# Reading the interface of a minibinder against a thioesterase

The starting design was an 82-residue minibinder, modelled with one strand running alongside a strand of its target and a helix lying across the neighbouring surface. The target was 4-hydroxybenzoyl-CoA thioesterase from Alphaproteobacteria.

Target sequence: MFSNSTSVAIQFGDCDPAGIVYYPNYFRMFDNATAALLSAAFGMNKRLWLEHYRIAGIPMVDTRAKFFIPSQFGDVIDIRSDVVELGRSSFSVRHQVLRGSDLAIEAHEKRVWAKHDSSGTIRSTPLPDDVRTRLTG

Starting binder: MGKVTVEQKDEDGNVVAVIIVIENDDGSLTIEIKPGLDDLEDLFENVNLEVEFKGDSPFRKRIEKMLDDLLKFLKDQAKKFS

Predicted structure:
């Protein structure tokens, strides 16, 4: 299955007053990491692949994260993202944050391949065959 | 160890979204967010959101701001189409 890595430099604004990353902000980082995973798999940026595939987006169905080791202002963290499952109209991603050899965070999310219907409502739609091929890696 | 469940309910009492925060025995934290997206448009239209808290009162007070911000993240996800 396809995988990608991104680096995030922890900014002051990512952190609580104690200087460690405020946990909800990690979900924004994972959202960005999933977009980067798809961009790497498709060979184009998010604006372009949304347009190319004529979809509204990839809304999150659920997510679960376990946080073992906090990161702090001044850290550079690497987020490894892996496609771990393909459904008919969905796909699942695992994110892992490592501090050296130690697992700091593990997150799992499920995303839906979604389009606007004729009324403007968001509906799931099957993964195109070439998307399925590219996410398989 | 602490556990807080936050449920958002519609006018009929149906659970439309769940957030669960667990402080595990080993000191790690687990956060689960389930937007309840059987139908994606339902997430936007619920005006009578009831919030139910279950769990340890000191833990809930420590994370009350975090729970509010996780609910905001949930709303932003529904609008971003990412």
């Amino acid at each position: 299955m396809f995988s990608n890595s991104t680096s995030v430099a922890i900014q002051f604004g990512d952190c609580d007053p104690a200087g460690i990353v405020y946990y909800p902000n990690y979900f924004r980082m994972f959202d960005n990491a999933t977009a980067a995973l798809l961009s790497a798999a498709f060979g184009m940026n998010k604006r372009l692949w949304l347009e190319h595939y004529r979809i509204a987006g990839i809304p999150m169905v659920d997510t679960r994260a376990k946080f073992f080791i906090p990161s702090q202002f001044g850290d550079v963290i690497d987020i490894r993202s892996d496609v771990v499952e393909l459904g008919r109209s969905s796909f699942s991603v695992r994110h892992q944050v490592l501090r050296g050899s130690d697992l700091a965070i593990e997150a799992h999310e499920k995303r839906v391949w979604a389009k606007h219907d004729s009324s403007g409502t968001i509906r799931s739609t099957p993964l195109p065959d070439d998307v399925r091929t590219r996410l398989t890696g | 160890m602490g556990k807080v469940t936050v449920e958002q309910k519609d006018e009929d009492g149906n659970v439309v979204a769940v957030i669960i925060v667990i402080e595990n025995d080993d000191g790690s934290l687990t956060i689960e967010i389930k937007p309840g997206l059987d139908d994606l448009e339902d997430l936007f239209e619920n005006v009578n959101l009831e919030v139910e808290f279950k769990g340890d009162s000191p833990f809930r007070k420590r994370i009350e701001k975090m729970l509010d911000d996780l609910l905001k993240f949930l709303k932003d996800q529904a609008k971003k189409f990412s």

On the binder's third strand, Leu29, Ile31 and Ile33 made backbone hydrogen bonds with the target's Phe67, Ala65 and Thr63. On its second helix, Met66, Asp69, Leu70 and Phe73 covered a largely hydrophobic patch formed by target Tyr22, Tyr23, Pro24, Phe27 and Met60. Near the binder's tail, Phe81 rested against target Ala56, Gly57 and Ile122. Salt bridges joined binder Glu41 to target Arg123 and binder Lys80 to target Asp31.

Every gain, loss or tie described here, like every structure, was computed rather than measured. In each round, a script mutated the template, meaning the best binder so far.

## The surface around target Phe27

Round 1 tried F73K, which underperformed the starting design in silico. Binder Phe73 had lain against target Phe27 and Met60, whereas the lysine only grazed target Pro24. Binder Gln77 picked up contacts with target Pro59 and Met60, but the salt bridge to target Asp31 was lost. A flexible, charged side chain was probably a poor substitute for a ring covering nonpolar surface.

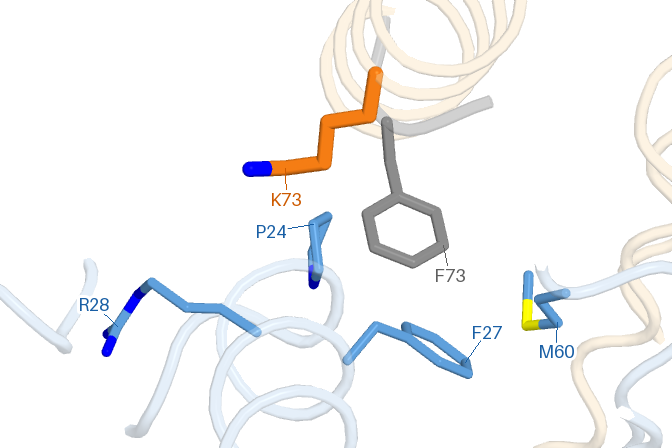
F73K, with the old side chain in gray, the new one in orange, and target Pro24, Phe27, Arg28 and Met60 in blue. The close-ups each come from a single predicted structure, whose polar contacts are dashed; the text counts only contacts that most of the models share.

Round 2 combined D26N, I31F and F73W, and predicted binding was reduced. Binder Phe31 kept the isoleucine's contacts and added target Tyr23. The tryptophan stayed on target Phe27 but exchanged Met60 for Arg28 and Asp31, while binder Asn26 lost a faint contact with target Lys66. The larger rings reached more of the target yet may have fitted less well, though no single mutation could be blamed.

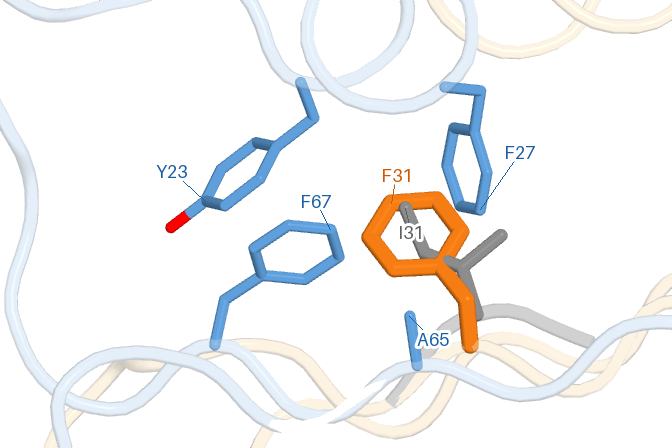
I31F beside target Tyr23, Phe27, Ala65 and Phe67.

With I31Y, E41H and S82Q, round 3 ranked far lower. The binder could not be placed reliably, so there were no new contacts to read. A hydroxyl introduced near target Phe27 and Phe67 may have been costly, as may removing the acid that paired with target Arg123, but both explanations were conjecture. The starting design remained the template.

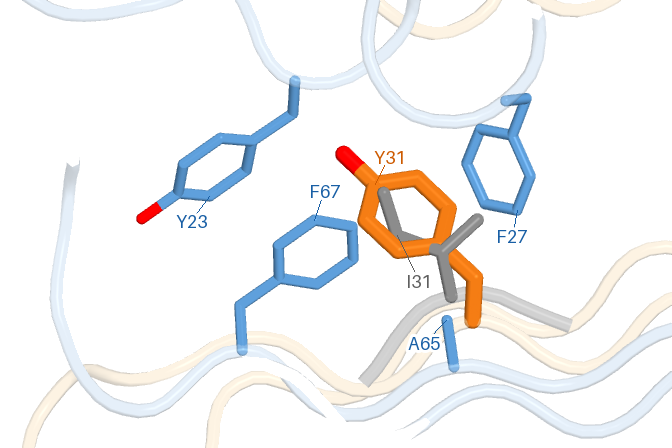
I31Y with target Tyr23, Phe27, Ala65 and Phe67.

## The paired strand and the two helices

Round 4 made one mutation, E32Y, and outperformed the template in silico. The glutamate had contacted target Arg64; the tyrosine did so too and extended to target Asp62. Binder Phe44 also met target Ile122. The benefit could have come from the ring's added surface or from removing a negative charge near the target's Asp62. This design became the template.

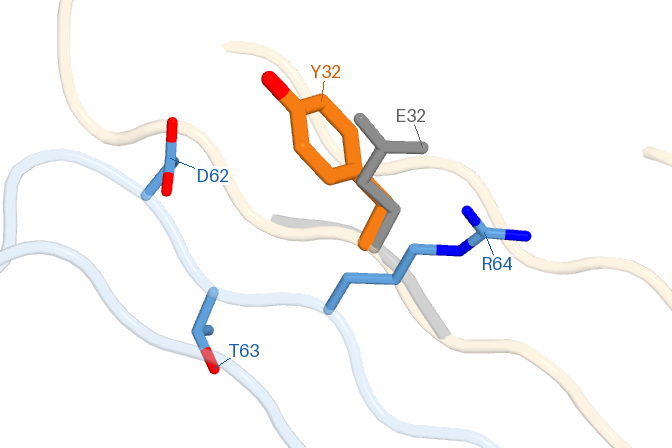
E32Y next to target Asp62, Thr63 and Arg64.

L67F, in round 5, sharply reduced predicted binding. Neither side chain made a lasting contact with the target, so direct contacts did not explain the result. Elsewhere, binder Leu40 left target Ile122, and binder Lys80 came near the like-charged target Lys46. Perhaps the bulkier ring disturbed the binder's own packing and shifted its helices.

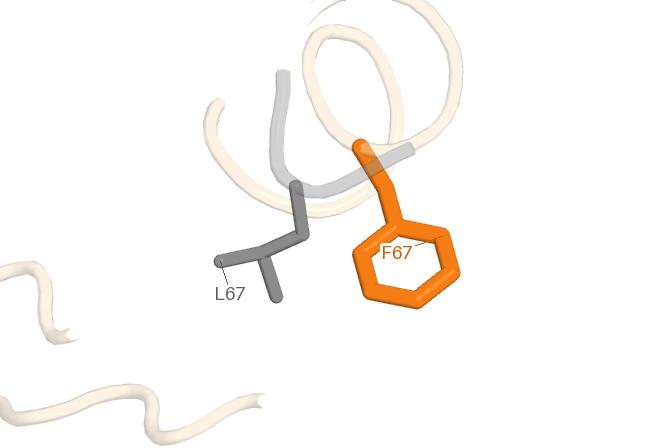
L67F, with no target residue near enough to be drawn.

Round 6 introduced D39M and left predicted binding essentially unchanged. This position on the binder's first helix did not engage the target with either side chain. Binder Leu37 gained contacts with target Val61 and Val112, while binder Glu41 lost its salt bridge to target Arg123. These shifts may have offset each other, and the mutation was not kept.

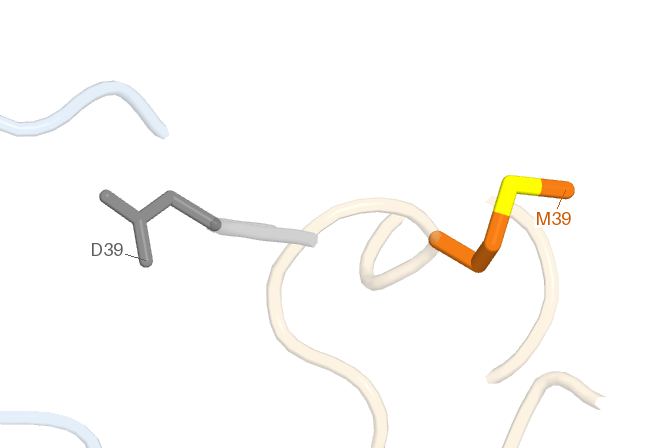
D39M, with the old binder overlaid on the new pose and no target residue close enough to show.

Round 7 brought together P35A, D39S and F81Y, and the design ranked higher. Binder Pro35 had leaned against target Met60 and Val61; alanine instead formed a backbone hydrogen bond with that valine. Proline lacks an amide hydrogen, so replacing it can let strand pairing extend. Binder Tyr81 retained the phenylalanine's contacts and added hydrogen bonds to the backbone of target Ile58 and, through its own backbone, to target His116. Binder Ser39 stayed off the interface.

Binder Leu37 also settled against target Ile122, Arg123 and Ser124, although binder Tyr32 lost target Asp62, and the binder's Leu40 and Glu41 gave up contacts too. Longer strand pairing was a plausible cause of the gain, but it was not tested alone. All three mutations entered the template.

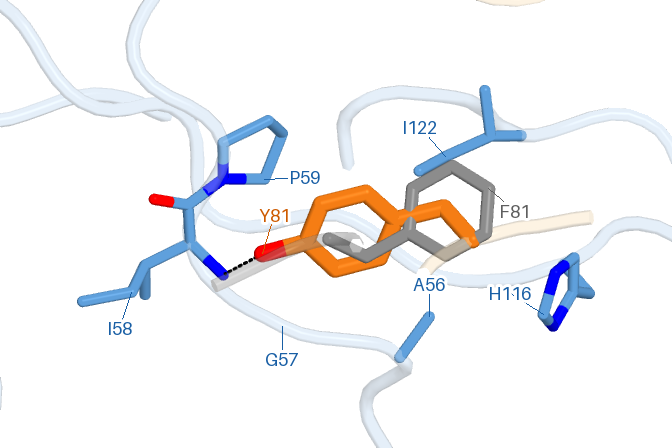
F81Y among target Ala56, Gly57, Ile58, Pro59, His116 and Ile122, with the old binder overlaid on the new pose.

## Nonpolar side chains across the interface

In round 8, N24E, L29D, L37W and Q77W together underperformed by a wide margin in silico. Binder Asp29 kept the strand pairing and hydrogen-bonded to target Tyr23, but it placed a charge among aromatic rings, where shedding water can be expensive. Binder Trp37 reached target Pro59 and Val61 while leaving Ser124, and binder Trp77 lacked the glutamine's hydrogen bond to the backbone of target Met60. Binder Glu24 remained peripheral, and the template's salt bridge from binder Asp38 to target Arg123 disappeared. Charge burial or crowding could each have contributed.

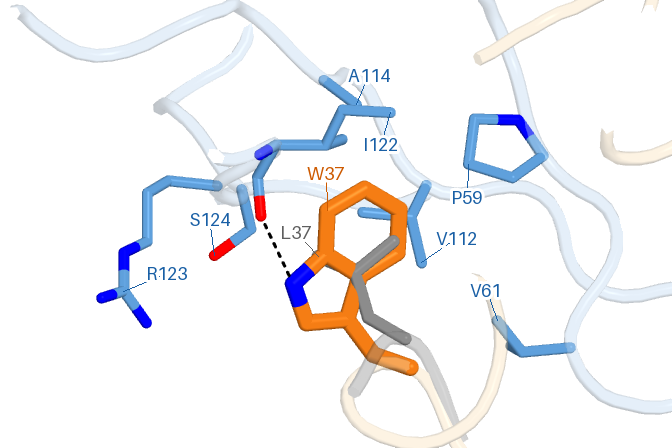
L37W with target Pro59, Val61, Val112, Ala114, Ile122, Arg123 and Ser124.

The mutations of round 9, I33V, D38S, L70M and F73M, produced a lower-ranking design. The shorter binder Val33 still paired with target Thr63 but no longer reached target Phe27, and binder Ser38 could not form the salt bridge to target Arg123. Both methionines touched target Pro24 and Phe27. The lost contacts and methionine's greater flexibility were reasonable suspects that this round could not separate.

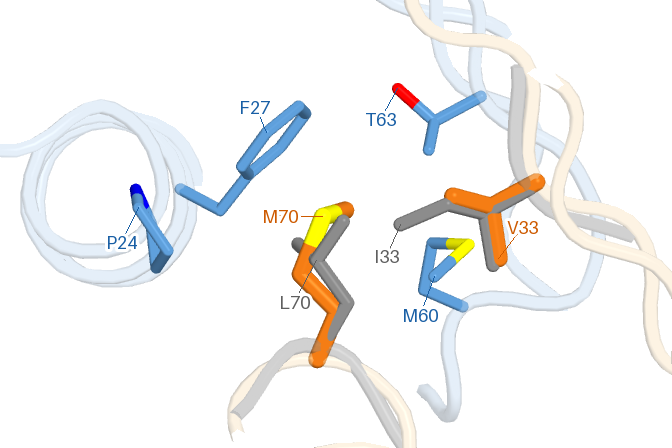
I33V and L70M near target Pro24, Phe27, Met60 and Thr63.

Round 10 tested L29F, E41D and K65I, and predicted binding fell steeply. Binder Phe29 lay against target Phe67 as well as Tyr23, and binder Ile65 engaged target Tyr22 more closely than lysine had. Binder Asp41 lost a marginal contact with target Thr121, and the salt bridge from binder Asp38 vanished again. These modest changes did not account well for so large a drop, a reminder that added contacts need not mean a better fit.

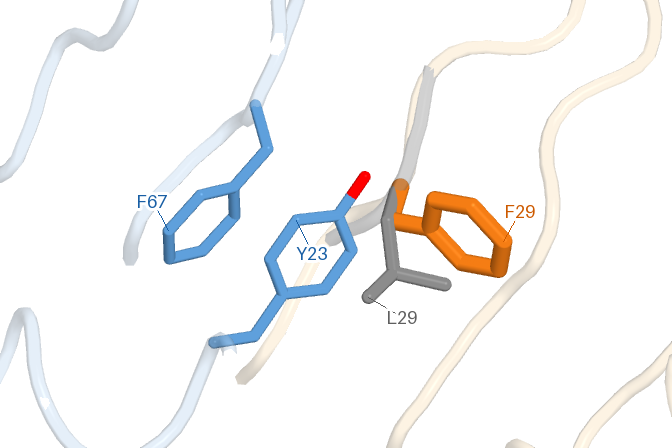
L29F beside target Tyr23 and Phe67.

## Along the third strand to the tail

Y32S ranked level with the template in round 11. The tyrosine had rested on target Arg64, whereas serine only brushed target Thr63 and Arg64. Binder Lys34 gained a contact with target Asp62, while binder Ile33 and Leu37 slipped off target Phe27 and Ile122, respectively. The ring was thus dispensable in this template, suggesting that round 4 may have owed more to removing glutamate than to adding tyrosine. The template kept Tyr32.

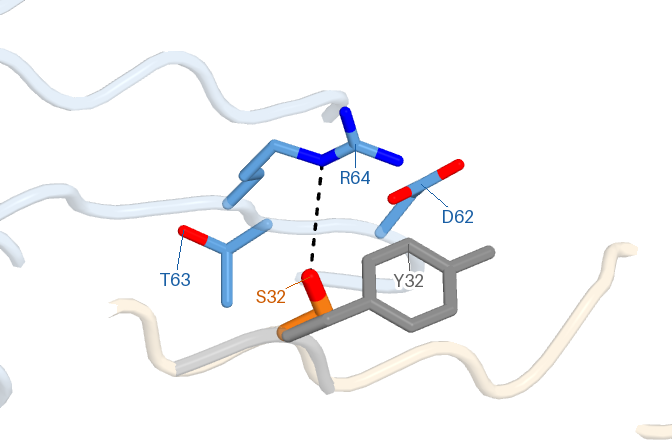
Y32S next to target Asp62, Thr63 and Arg64.

Round 12 tried A35V, with no appreciable effect on predicted binding. Valine made the same backbone hydrogen bond to target Val61 as alanine. This fitted the idea that the position contributed through its backbone once proline was gone. Alanine stayed in the template.

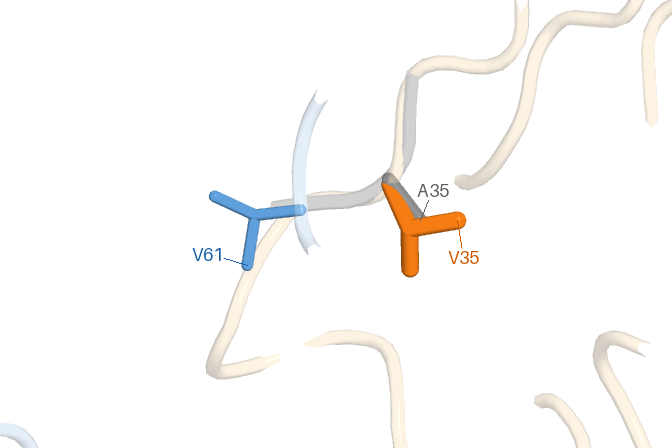
A35V opposite target Val61.

In round 13, Y81L performed about as well as the template in silico. Leucine covered target Ala56, Gly57, Pro59 and Ile122 and preserved the backbone hydrogen bond to target His116. The tyrosine's bond to target Ile58 was lost at no evident cost, so nonpolar coverage probably mattered more than the hydroxyl. The template was left as it was.

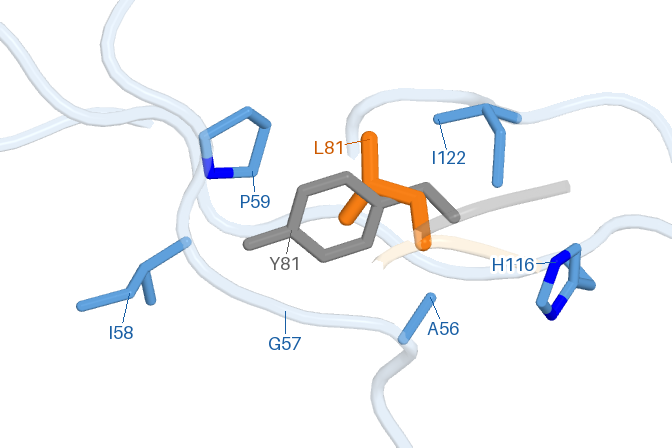
Y81L among target Ala56, Gly57, Ile58, Pro59, His116 and Ile122.

## The second helix and the interface rim

Round 14 combined S28G, L40M, M66I and F73S, and ranked much lower. Binder Gly28 lost the serine's contacts with target Lys66 and Phe68, and binder Met40 only skimmed target Pro59 and Val61. Binder Ile66 no longer reached target Tyr23, while binder Ser73 lost target Phe27 altogether. The salt bridge to target Asp31 also broke. Thinning the interface in several places at once probably caused the decline.

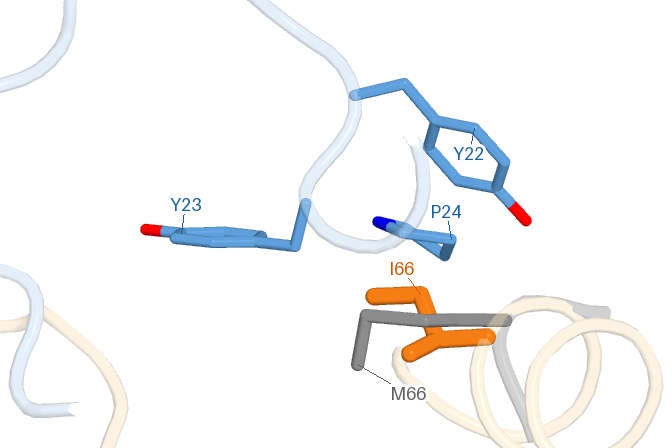
M66I against target Tyr22, Tyr23 and Pro24.

Y32S, Q77E and Y81L left predicted binding roughly unchanged in round 15. Binder Ser32 again made only light contact, and binder Leu81 held most of the tyrosine's site. Binder Gln77 had touched target Pro59 and hydrogen-bonded to the backbone of target Met60; glutamate gave up both and sat near the negatively charged target Asp31. The contacts did not explain why this apparently unfavorable change was tolerated. The template stood.

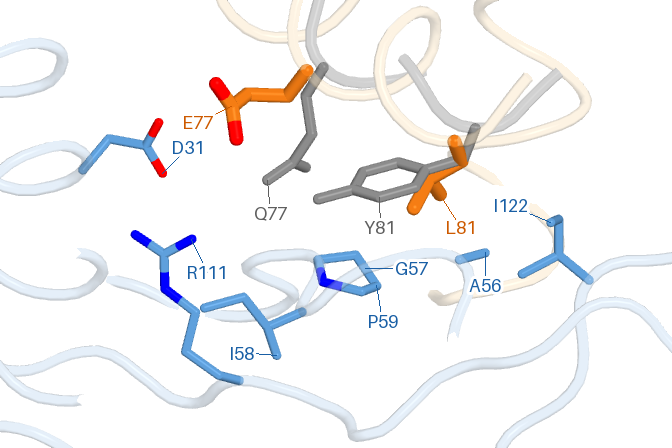
Y81L and Q77E with target Asp31, Ala56, Gly57, Ile58, Pro59, Arg111 and Ile122.

Round 16 introduced K72Q, F73Y, Q77M and Y81L, and predicted binding was greatly improved. In the template, binder Phe73 had contacted only target Phe27. Tyrosine kept that contact, spread onto target Arg28, Asp31 and Met60, and hydrogen-bonded to the aspartate. Binder Met77 lay against target Pro59 and Met60 without the glutamine's hydrogen bond, and binder Gln72 remained clear of the target. At the tail, binder Leu81 paired backbone to backbone with target Ile58, and the backbone of binder Ser82 bonded to target Arg111.

Tyrosine seemed well suited to position 73, offering a ring for the nonpolar patch and a hydroxyl for the acid at its edge. It was never tested alone, however, and Y81L, though neutral by itself, could have cooperated with its neighbours. The gain came despite the loss of salt bridges from binder Asp38 and Lys80. All four mutations were carried forward.

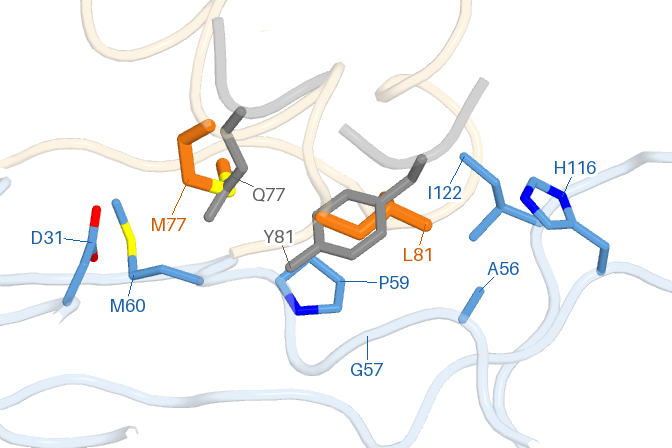
Y81L and Q77M near target Asp31, Ala56, Gly57, Pro59, Met60, His116 and Ile122, with the old binder overlaid on the new pose.

S28T, in round 17, ranked alongside the new template. Threonine held target Phe68 but lost target Lys66, while binder Leu29 gained contact with target Phe67. Either small hydroxyl-bearing side chain appeared to fit, and serine was retained.

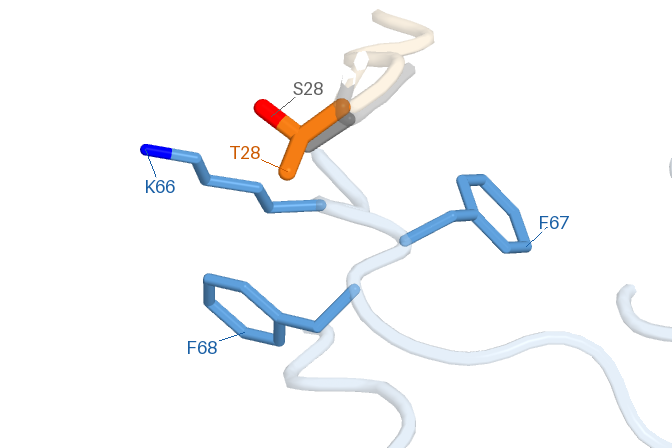
S28T beside target Lys66, Phe67 and Phe68.

Round 18 tested K65R, and predicted binding stayed about the same. Both side chains made only glancing contact with target Tyr22, so exchanging one long, positive residue for another at the rim presumably altered little. The mutation was not adopted.

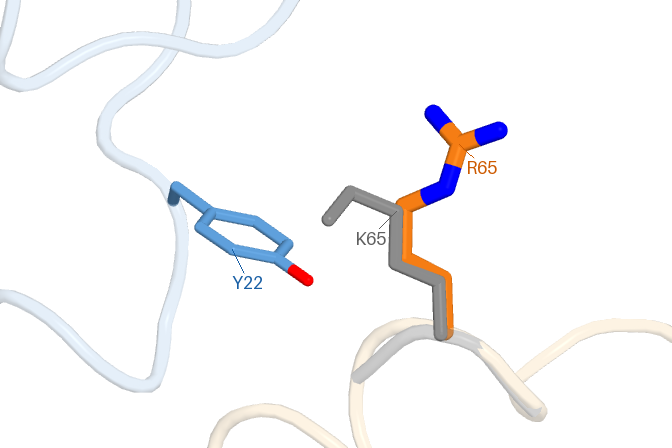
K65R near target Tyr22.

## The whole interface

The best design overall came from round 16. It ranked far above the start, had a confidently predicted interface, and carried E32Y, P35A, D39S, K72Q, F73Y, Q77M and F81L.

Final binder: MGKVTVEQKDEDGNVVAVIIVIENDDGSLTIYIKAGLDSLEDLFENVNLEVEFKGDSPFRKRIEKMLDDLLQYLKDMAKKLS

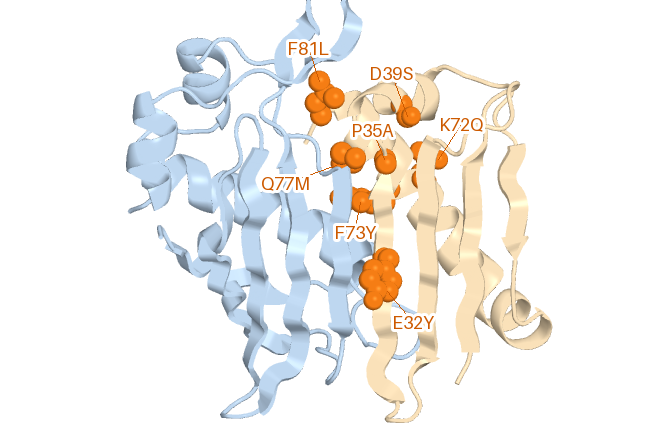
The final complex, with the target in pale blue, the binder in pale orange, and side chains that differ from the start as orange spheres.

The predictions favored a binder strand whose positions 29, 31, 33 and 35 paired with target Phe67, Ala65, Thr63 and Val61. The best design kept leucine at 29 and isoleucine at 31 and 33, against the target's aromatic residues. Alanine and valine served equally at 35. At 32, tyrosine outranked glutamate, and serine later matched tyrosine.

On the second helix, the favored arrangement placed binder Met66, Asp69 and Leu70 over the target patch from Tyr22 to Phe27, binder Tyr73 between target Phe27 and Asp31, and binder Met77 against target Pro59 and Met60. Binder Leu37 and a sizeable hydrophobic residue at 81, leucine or tyrosine, covered the region around target Ile122. Salt bridges appeared less important than this nonpolar coverage and backbone pairing.

The clearest things to avoid, according to the predictions, were lysine at binder position 73 and phenylalanine at 67. Aromatic residues at 29 or 31, aspartate at 29, tryptophan at 37, 73 or 77, and smaller side chains at 28, 33 or 73 also appeared in lower-ranking designs, though always alongside other mutations.